Q: What surface of the target does this antibody cover?

A: It covers a patch made mostly of threonine-rich loops, beside a lysine and an arginine on a strand. The target is a Paenibacillus spike base protein of the RCAP_Rcc01079 family, possibly just one domain of it. All structures and binding effects here are model predictions, not experimental findings.

Q: These are the sequences, numbered sequentially along each chain rather than by an antibody scheme.

Target: MSTRMSSRLDPLPVKQASDYVAVTPSDTADLPDGKCVGIYCGVGGDVAVVSPSGNAVTIKAVPAGVPLFLPAKRIKATGTTATNILALY

Starting Fv: VH: QVQLVQSGAEVKKPGASVKVSCKASGYNFLEYAMHWVRQAPGQGLEWMGRIFANNGEAKYAPRLQDRVTMTRDTSTSTVYMELSSLRSEDTAVYYCARNDEEGSLAYWGQGTTVTVSS VL: DVVMTQSPLSLPVTLGQPASISCKSSQSLLNSDGESFLHWFQQRPGQSPRRLIYKASSRDSGVPDRFSGSGSGTDFTLKISRVEAEDVGVYYCMQSYGESYTFGQGTRLEIK

A model of the two together, with the target as the first chain:
Amino acid sequence: MSTRMSSRLDPLPVKQASDYVAVTPSDTADLPDGKCVGIYCGVGGDVAVVSPSGNAVTIKAVPAGVPLFLPAKRIKATGTTATNILALY
Amino acid sequence: QVQLVQSGAEVKKPGASVKVSCKASGYNFLEYAMHWVRQAPGQGLEWMGRIFANNGEAKYAPRLQDRVTMTRDTSTSTVYMELSSLRSEDTAVYYCARNDEEGSLAYWGQGTTVTVSS
Amino acid sequence: DVVMTQSPLSLPVTLGQPASISCKSSQSLLNSDGESFLHWFQQRPGQSPRRLIYKASSRDSGVPDRFSGSGSGTDFTLKISRVEAEDVGVYYCMQSYGESYTFGQGTRLEIK
């Protein structure tokens, strides 16, 4: 009875953020509160990040007002054209 | 090819201001910061500050913070550095330099000589 | 602010001999990935600075392999295995770890 077809309807494995912190992008310093679970931009654009495993990636064309549930340990200044960035925890 | 072309030499009197330009080409202007570095005659390099091209946000060296202003014009891909209340010790060559993905200064302008004399 | 101290400040060398320049920072330049944000620049007489080495040990494109960088954290070294006449100039280390960048005082390399 509880074994529904819910495996296709289960929520995506995306954590709901429990906190959010304004980001000062840095090419050298990791996020002060540790690796985030998501990123939010008030003004859209590109966001250059370093993943928790150390991969440097530029997330292109991030829309304003849409949270991205991609983890990062650093949000870089170089390559980031988006502004008003929050790290979601 | 990344190119940084600076404005020409300037001669100023003490108390005046100078505004040096740096026109960038060969890359996406909004993706990088532009830095300014100066060098007095016979002296070493002194970092003055940097500006993010995307939003115009600048950070200045503490010694110069009260006198330096950096701006940019995204329509011409040009960065400006203005130094006010000039003194003879501000006589120097002023360089613009673009950062890169390695967190260093990969590309340098040709330099602009500013001479401050009475 | 991070203070960068170079030694020696003047370095006369004989052509074909090795040269070594020390750079020390007042605080660690190491990030969480084990990268040291220390870079080396060469300035030939009358020219703009040119990057030689980035992140302590990586040679920039077009830099001859006689140039090498080493060190981590606070202590760094630039070596030239065999000095050539074209190597005359001033060498600077620079840190980019902090929000304000800082240069060492420079080392003037001359042929004696």
């Amino acid at each position: 009875m509880s074994t529904r077809m819910s495996s296709r309807l289960d929520p995506l494995p995306v954590k709901q953020a429990s906190d959010y912190v304004a980001v000062t992008p840095s090419d050298t310093a990791d996020l002060p509160d540790g690796k985030c679970v998501g990123i939010y931009c008030g003004v859209g654009g590109d966001v250059a990040v370093v993943s928790p495993s150390g991969n440097a990636v530029t997330i292109k064309a991030v829309p304003a007002g849409v949270p991205l549930f991609l983890p990062a340990k650093r949000i870089k200044a170089t390559g980031t054209t988006a502004t008003n960035i929050l790290a979601l925890y | 090819q990344v190119q940084l072309v600076q404005s020409g030499a300037e001669v100023k009197k003490p108390g005046a201001s100078v505004k040096v330009s740096c026109k960038a080409s060969g890359y996406n202007f909004l993706e990088y910061a532009m830095h300014w570095v100066r060098q007095a005659p016979g002296q070493g390099l002194e970092w003055m500050g940097r500006i993010f091209a995307n939003n115009g946000e600048a950070k200045y060296a503490p010694r110069l913070q009260d006198r330096v202003t950096m701006t940019r014009d995204t329509s011409t891909s040009t960065v400006y550095m203005e130094l006010s209340s000039l003194r003879s010790e501000d006589t120097a060559v002023y360089y613009c330099a673009r950062n890169d993905e390695e967190g260093s200064l990969a590309y340098w302008g040709q330099g602009t000589t500013v001479t401050v004399s009475s | 602010d991070v203070v960068m101290t170079q030694s020696p400040l003047s370095l006369p060398v004989t052509l074909g001999q090795p040269a070594s320049i020390s750079c020390k920072s007042s605080q660690s330049l190491l990030n969480s990935d084990g990268e040291s944000f220390l870079h080396w620049f060469q300035q030939r007489p009358g020219q703009s600075p040119r990057r030689l080495i980035y992140k302590a040990s990586s040679r920039d494109s077009g830099v001859p392999d006689r140039f090498s960088g080493s060190g981590s954290g606070t202590d760094f070294t630039l070596k030239i295995s065999r000095v050539e006449a074209e190597d005359v100039g001033v060498y600077y280390c620079m840190q980019s770890y902090g929000e304000s960048y800082t240069f060492g005082q420079g080392t003037r390399l001359e042929i004696k």

Say VH N54H is introduced. What happens to binding?

A: Predicted binding decreases. VH Asn54, in CDR-H2, hydrogen-bonds to the backbone of target Thr80 and rests against Thr81. A histidine ring may be too bulky there, though the variant has no reliable pose to show it. The starting design remains the current lead.

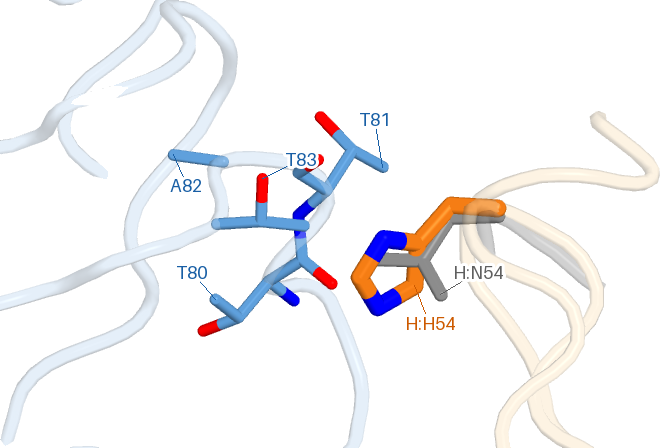
VH N54H beside target Thr80, Thr81, Ala82 and Thr83, with the old side chain gray, the new one orange and target residues blue. In every panel, a dashed line is a polar contact in that particular model; only those that persist from model to model count as bonds in the text.

Q: Suppose someone swaps in VL F37N. Is that an upgrade?

A: No, a large predicted downgrade. VL Phe37, in CDR-L1, lies against target Thr28. The variant's contacts are uncertain, but a small polar amide probably cannot replace the ring's broad nonpolar face.

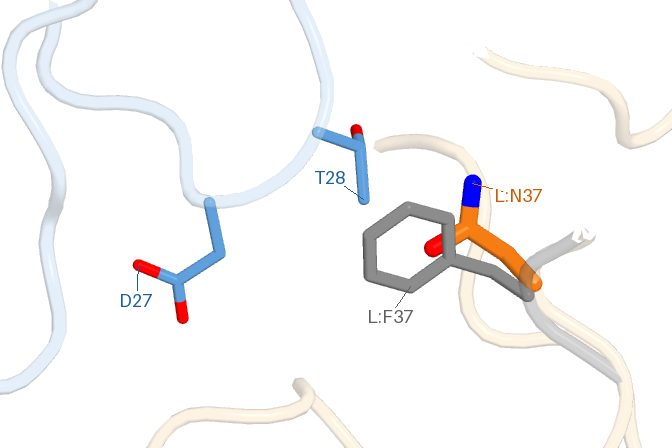
VL F37N overlaid on the current lead's pose, near target Asp27 and Thr28.

Q: If VH E31D + VH G103E is made, does binding suffer?

A: Yes, it is expected to suffer badly. VH Glu31, in CDR-H1, forms a salt bridge with target Lys60, shares a backbone hydrogen bond with Gly79, and touches Gly79 and Thr81. VH Gly103, in CDR-H3, has no steady contact. Aspartate may fall short, or the new glutamate may crowd the interface; no dependable pose separates these possibilities.

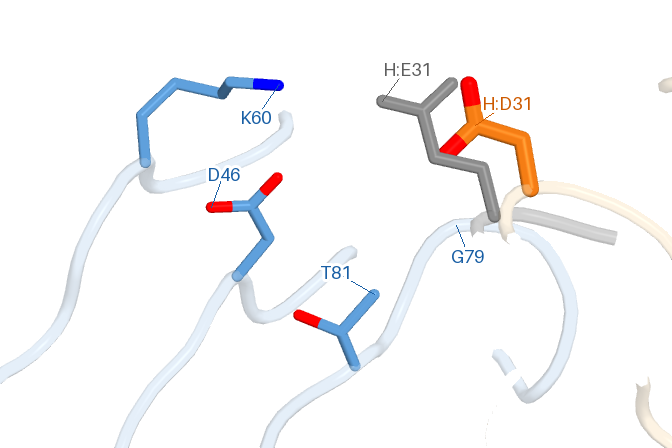
VH E31D with target Asp46, Lys60, Gly79 and Thr81.

Q: Is VH E31N alone a neutral change?

A: No, it is modelled as detrimental. Asparagine removes a negative charge close to target Asp46, but also gives up glutamate's reach and its charge pairing with Lys60. The shorter reach may matter, although the new contacts are unresolved.

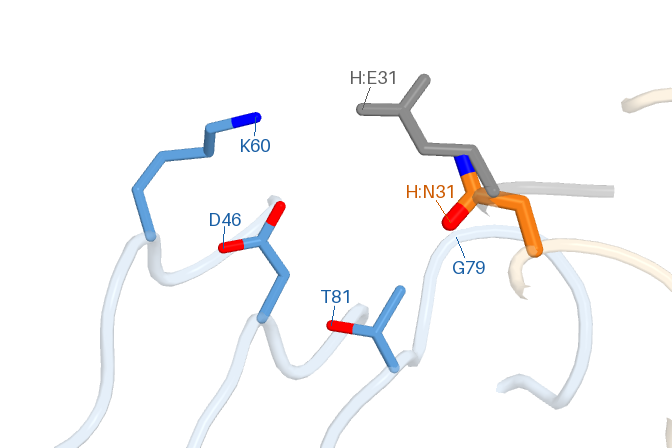
VH E31N with target Asp46, Lys60, Gly79 and Thr81.

Q: What happens to binding with VL D33A + VL Y97L?

A: It drops sharply in the prediction, leaving no clear pose. VL Asp33, in CDR-L1, forms salt bridges with target Lys73 and Arg74, which alanine cannot do. VL Tyr97, in CDR-L3, meets target Thr28 through packing and a backbone hydrogen bond. Either mutation could be responsible.

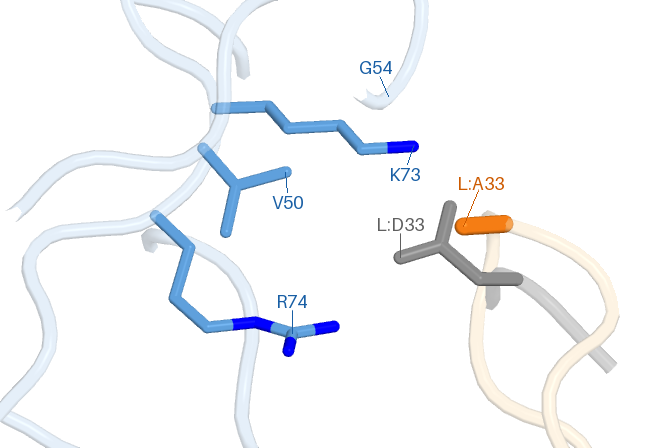
VL D33A with target Val50, Gly54, Lys73 and Arg74.

Q: Would VL F37S be an upgrade?

A: No, computed binding is far weaker, and the variant cannot be placed reliably. Serine, like asparagine, is small and polar, which again suggests that the phenylalanine's fit against target Thr28 matters.

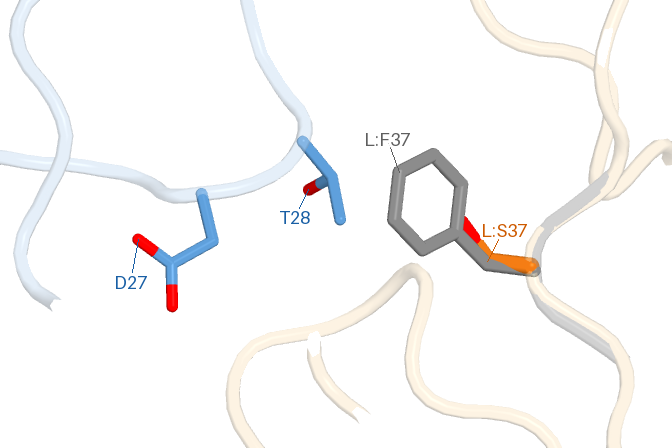
VL F37S overlaid on the current lead's pose, near target Asp27 and Thr28.

Q: Does binding suffer with VH N55S?

A: No, it is predicted to improve. VH Asn55, in CDR-H2, only grazes target Thr83, whereas serine settles against it, perhaps because it is smaller. Elsewhere, VH Glu101 gains contact with target Thr78, and VH Glu31 loses its salt bridge to target Lys60, so that bridge appears dispensable. This variant becomes the current lead.

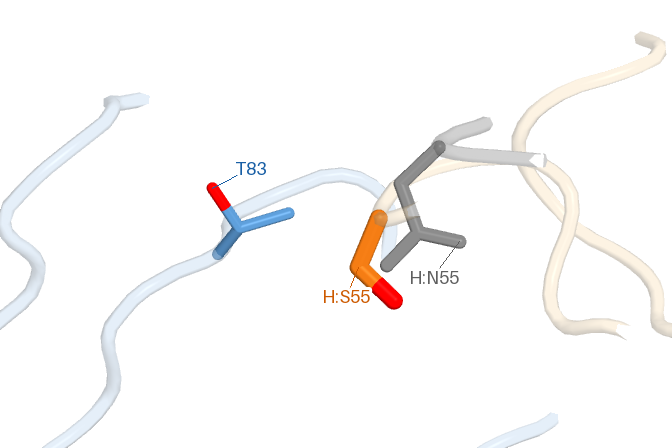
VH N55S beside target Thr83.

Q: Is VH E101D + VL F37R neutral for binding?

A: No, it is predicted to be very detrimental. Shortening VH Glu101, in CDR-H3, may undo its new contact with target Thr78, while arginine puts a flexible, charged chain where VL Phe37 meets target Thr28. The pose is uncertain, as is each mutation's share.

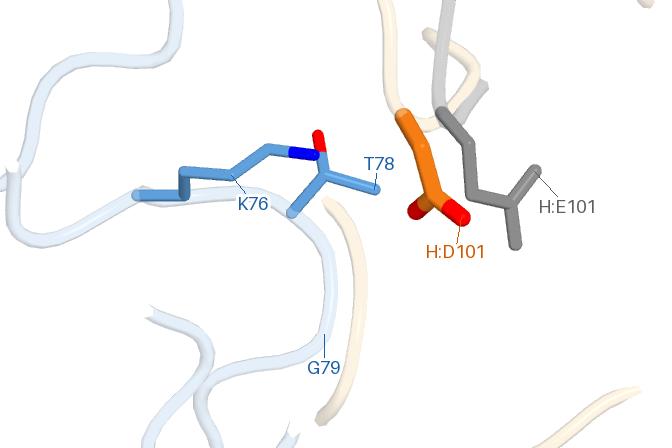
VH E101D overlaid on the current lead's pose, near target Lys76, Thr78 and Gly79.

Q: Say VH E57D + VL S32Y goes in. What happens?

A: Modelled binding decreases steeply, with no trustworthy pose. VH Glu57, in CDR-H2, merely brushes target Thr24, but VL Ser32, in CDR-L1, hydrogen-bonds to target Asp30, Lys73 and Arg74. Tyrosine carries its hydroxyl much farther out and could disrupt that network, though its effect is not isolated.

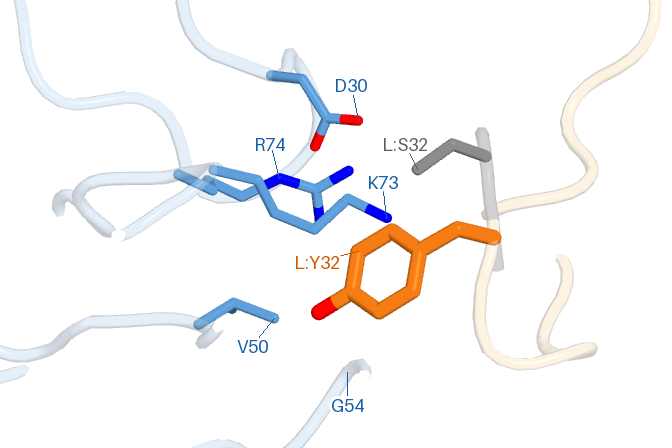
VL S32Y with target Asp30, Val50, Gly54, Lys73 and Arg74.

Q: Suppose someone swaps in VH L30S + VL D33G. An upgrade?

A: No, a major downgrade in predicted binding. VH Leu30, in CDR-H1, leans on target Thr81, and serine offers less nonpolar surface. Glycine removes the VL carboxylate that pairs with target Lys73 and Arg74. Both losses plausibly count, but the resulting interface is unresolved.

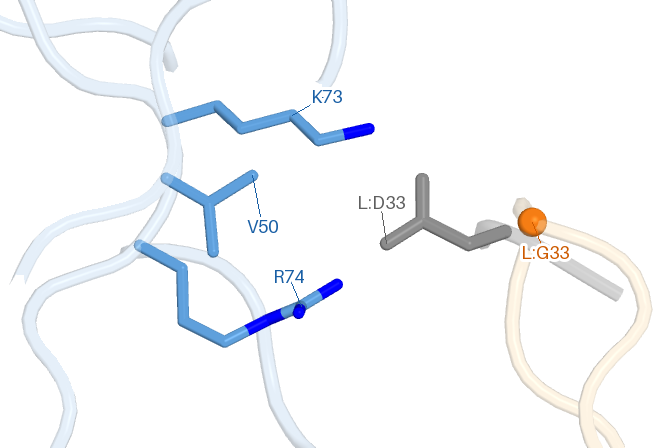
VL D33G overlaid on the current lead's pose, near target Val50, Lys73 and Arg74.

Q: If VH F52I is made, does binding suffer?

A: Yes, heavily, according to the prediction. VH Phe52, in CDR-H2, sits against target Ala77. Isoleucine is also hydrophobic yet yields no settled pose, suggesting that the ring's flat shape or reach matters.

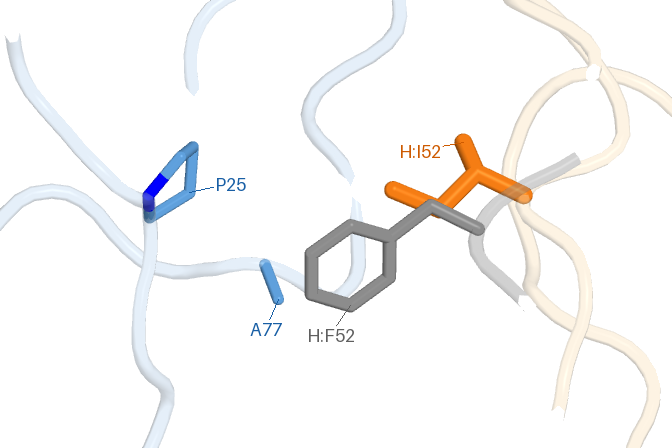
VH F52I with target Pro25 and Ala77.

Q: Is VL N31Y + VL Y97F a neutral change?

A: No, it is computed to be strongly detrimental. VL Asn31, in CDR-L1, lightly touches target Thr28 and Arg74, and tyrosine may be too large there. VL Tyr97, which also meets target Thr28, loses only its hydroxyl. The variant has no convincing pose, and this trial alone cannot assign blame.

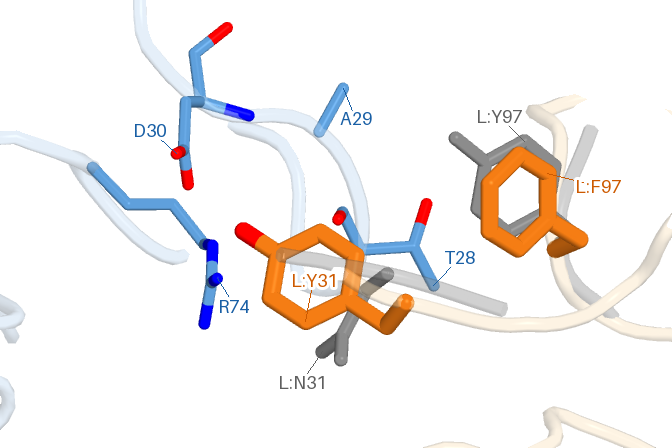
VL N31Y + VL Y97F overlaid on the current lead's pose, near target Thr28, Ala29, Asp30 and Arg74.

Q: What happens with VH N54Q + VL F37Y?

A: Predicted binding falls a long way. In the current lead, VH Asn54 hydrogen-bonds to the backbone of target Thr80 and Ala82 and lies against Thr81 and Thr83. Glutamine's extra carbon could misplace the amide, while the hydroxyl added to VL Phe37 might fit poorly near target Thr28. Without a reliable pose, both remain guesses.

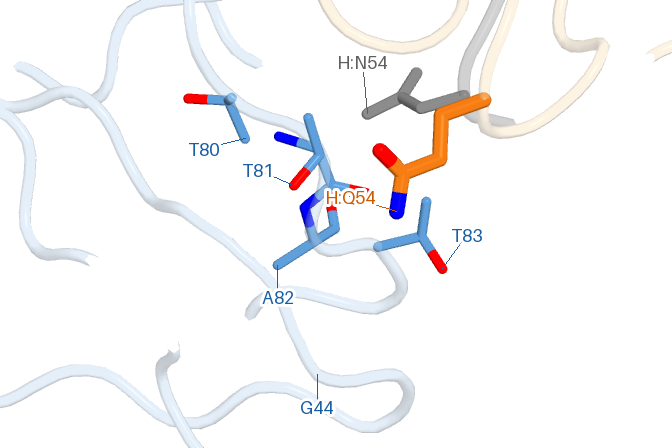
VH N54Q overlaid on the current lead's pose, near target Gly44 and Thr80 through Thr83.

Q: Would VH N99Q + VL S96L be an upgrade?

A: Yes, a large predicted upgrade, and both mutations join the current lead. In CDR-H3, VH Asn99 hydrogen-bonds to target Thr78, whereas the longer glutamine bonds to Asp27. In CDR-L3, VL residue 96 only skims target Thr28 as either serine or leucine.

The surroundings shift too. VH Phe52 gains packing with target Thr24 and Pro25, and VL Asn31 gains a hydrogen bond to the backbone of target Thr28, while VL Tyr97 loses its backbone bond to that residue. A closer fit to this target loop may explain the gain, but neither mutation can take sole credit.

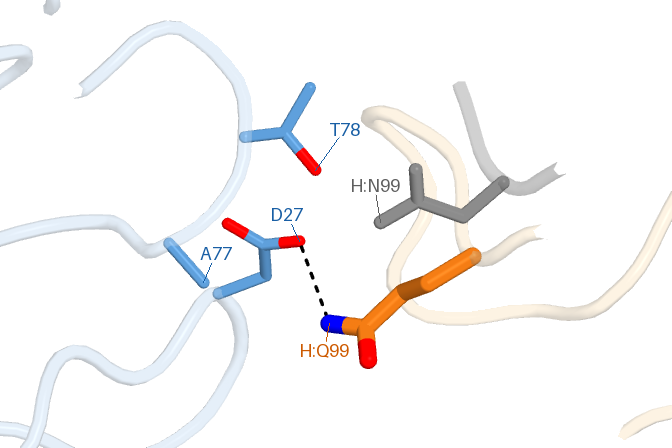
VH N99Q with target Asp27, Ala77 and Thr78.

Q: Does binding suffer with VL N31V?

A: Yes, it is expected to suffer greatly. Valine touches target Thr28, but its side chain cannot make asparagine's hydrogen bond to the backbone there. VL Asp33 also loses its salt bridge to target Lys73, and VL Tyr97 its contact with target Ala29. The asparagine may therefore help position its neighbours.

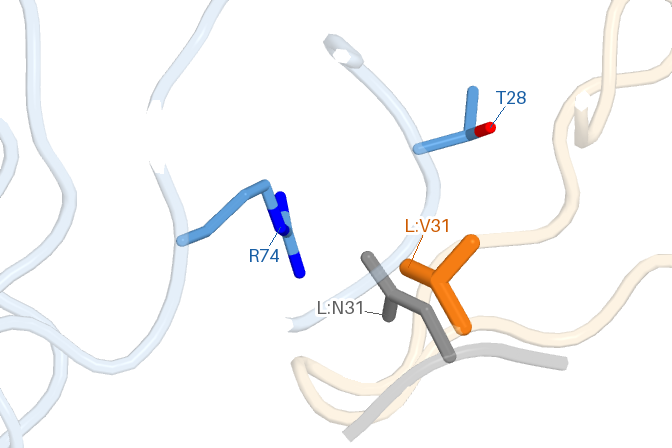
VL N31V with target Thr28 and Arg74.

Q: Is VH N54E neutral?

A: No, it is highly detrimental in the model, with no dependable pose. Glutamate is longer than asparagine and lacks its amide donor for the backbone around target Thr80 and Ala82. Histidine and glutamine are also larger, so this spot seems to suit a short amide.

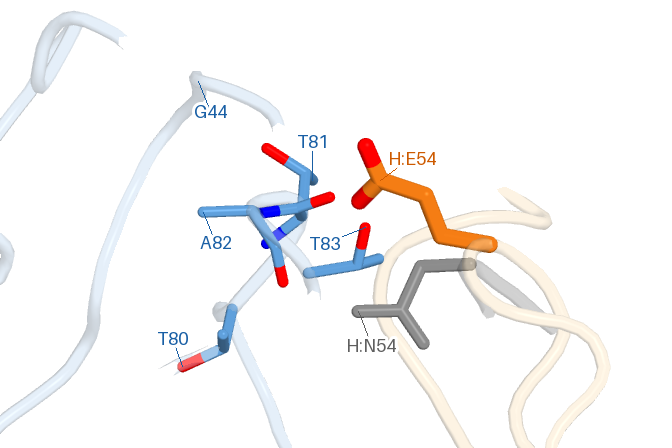
VH N54E overlaid on the current lead's pose, near target Gly44 and Thr80 through Thr83.

Q: Say VH R50F + VH S55P is introduced. What happens?

A: Computed binding decreases greatly. VH Arg50 has only marginal contact with target Thr24, while VH Ser55 rests on target Thr83. Losing the charge or imposing proline's rigid backbone could reshape CDR-H2, but the variant's placement is too uncertain to tell.

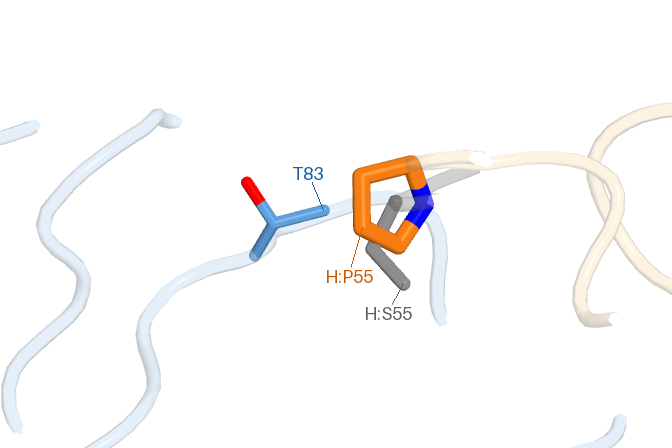
VH S55P beside target Thr83.

Q: Suppose someone swaps in VH G103A + VL Y97F. Is that an upgrade?

A: Yes, a predicted upgrade, and both are kept. VH Ala103, like the glycine, only brushes target Asp27 and Thr28. VL Phe97 keeps tyrosine's packing against target Thr28 but loses Ala29. These contacts do not explain the gain, though alanine might stiffen CDR-H3. The result also casts suspicion on VL N31Y in the earlier pairing with VL Y97F, although the background differs.

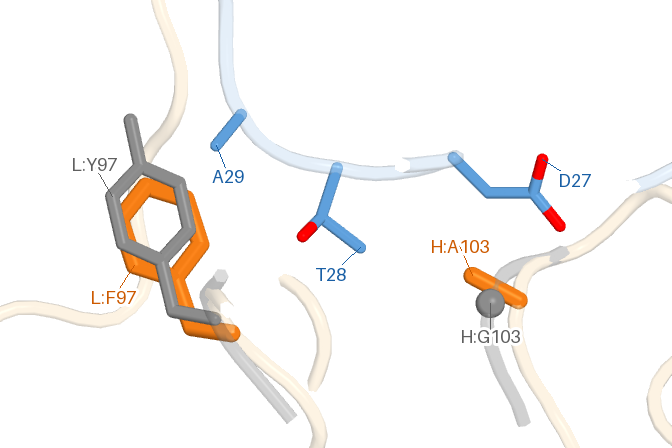
VH G103A + VL Y97F with target Asp27, Thr28 and Ala29.

Q: Which design comes out best overall?

A: The one carrying VH N55S + VH N99Q + VH G103A + VL S96L + VL Y97F. Its predicted binding is far better than the starting design's, and its interface is modelled with confidence.

Final Fv: VH: QVQLVQSGAEVKKPGASVKVSCKASGYNFLEYAMHWVRQAPGQGLEWMGRIFANSGEAKYAPRLQDRVTMTRDTSTSTVYMELSSLRSEDTAVYYCARQDEEASLAYWGQGTTVTVSS VL: DVVMTQSPLSLPVTLGQPASISCKSSQSLLNSDGESFLHWFQQRPGQSPRRLIYKASSRDSGVPDRFSGSGSGTDFTLKISRVEAEDVGVYYCMQLFGESYTFGQGTRLEIK

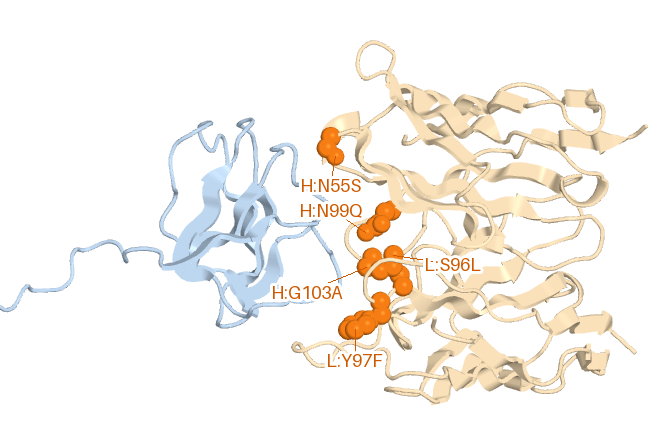
The whole final complex, with the target pale blue, the binder pale orange and side chains that differ from the start as orange spheres.

Q: So what does this target want from a binder?

A: The predictions favor aromatic rings against its small loop residues: VL Phe37 and VL Phe97 on target Thr28, and VH Phe52 on target Pro25 and Ala77.

They also favor polar groups of the appropriate length. VH Asn54 bonds to the backbone of target Thr80 and Ala82, with a small VH Ser55 against target Thr83. VH Gln99, which arrives together with VL Leu96, reaches target Asp27. In CDR-L1, the preferred arrangement keeps VL Asn31, a compact VL Ser32 bonding to target Asp30 and Lys73, and an acidic VL Asp33 facing target Lys73 and Arg74. In CDR-H1, it keeps VH Leu30 on target Thr81 and VH Glu31 on target Gly79.

They disfavor small polar replacements for VL Phe37, larger residues at VH Asn54, shorter ones at VH Glu31, and branched aliphatic ones at VH Phe52 or VL Asn31. Enlarging VL Ser32, removing the charge of VL Asp33 or putting proline at VH Ser55 also looks risky, though that evidence comes only from paired mutations.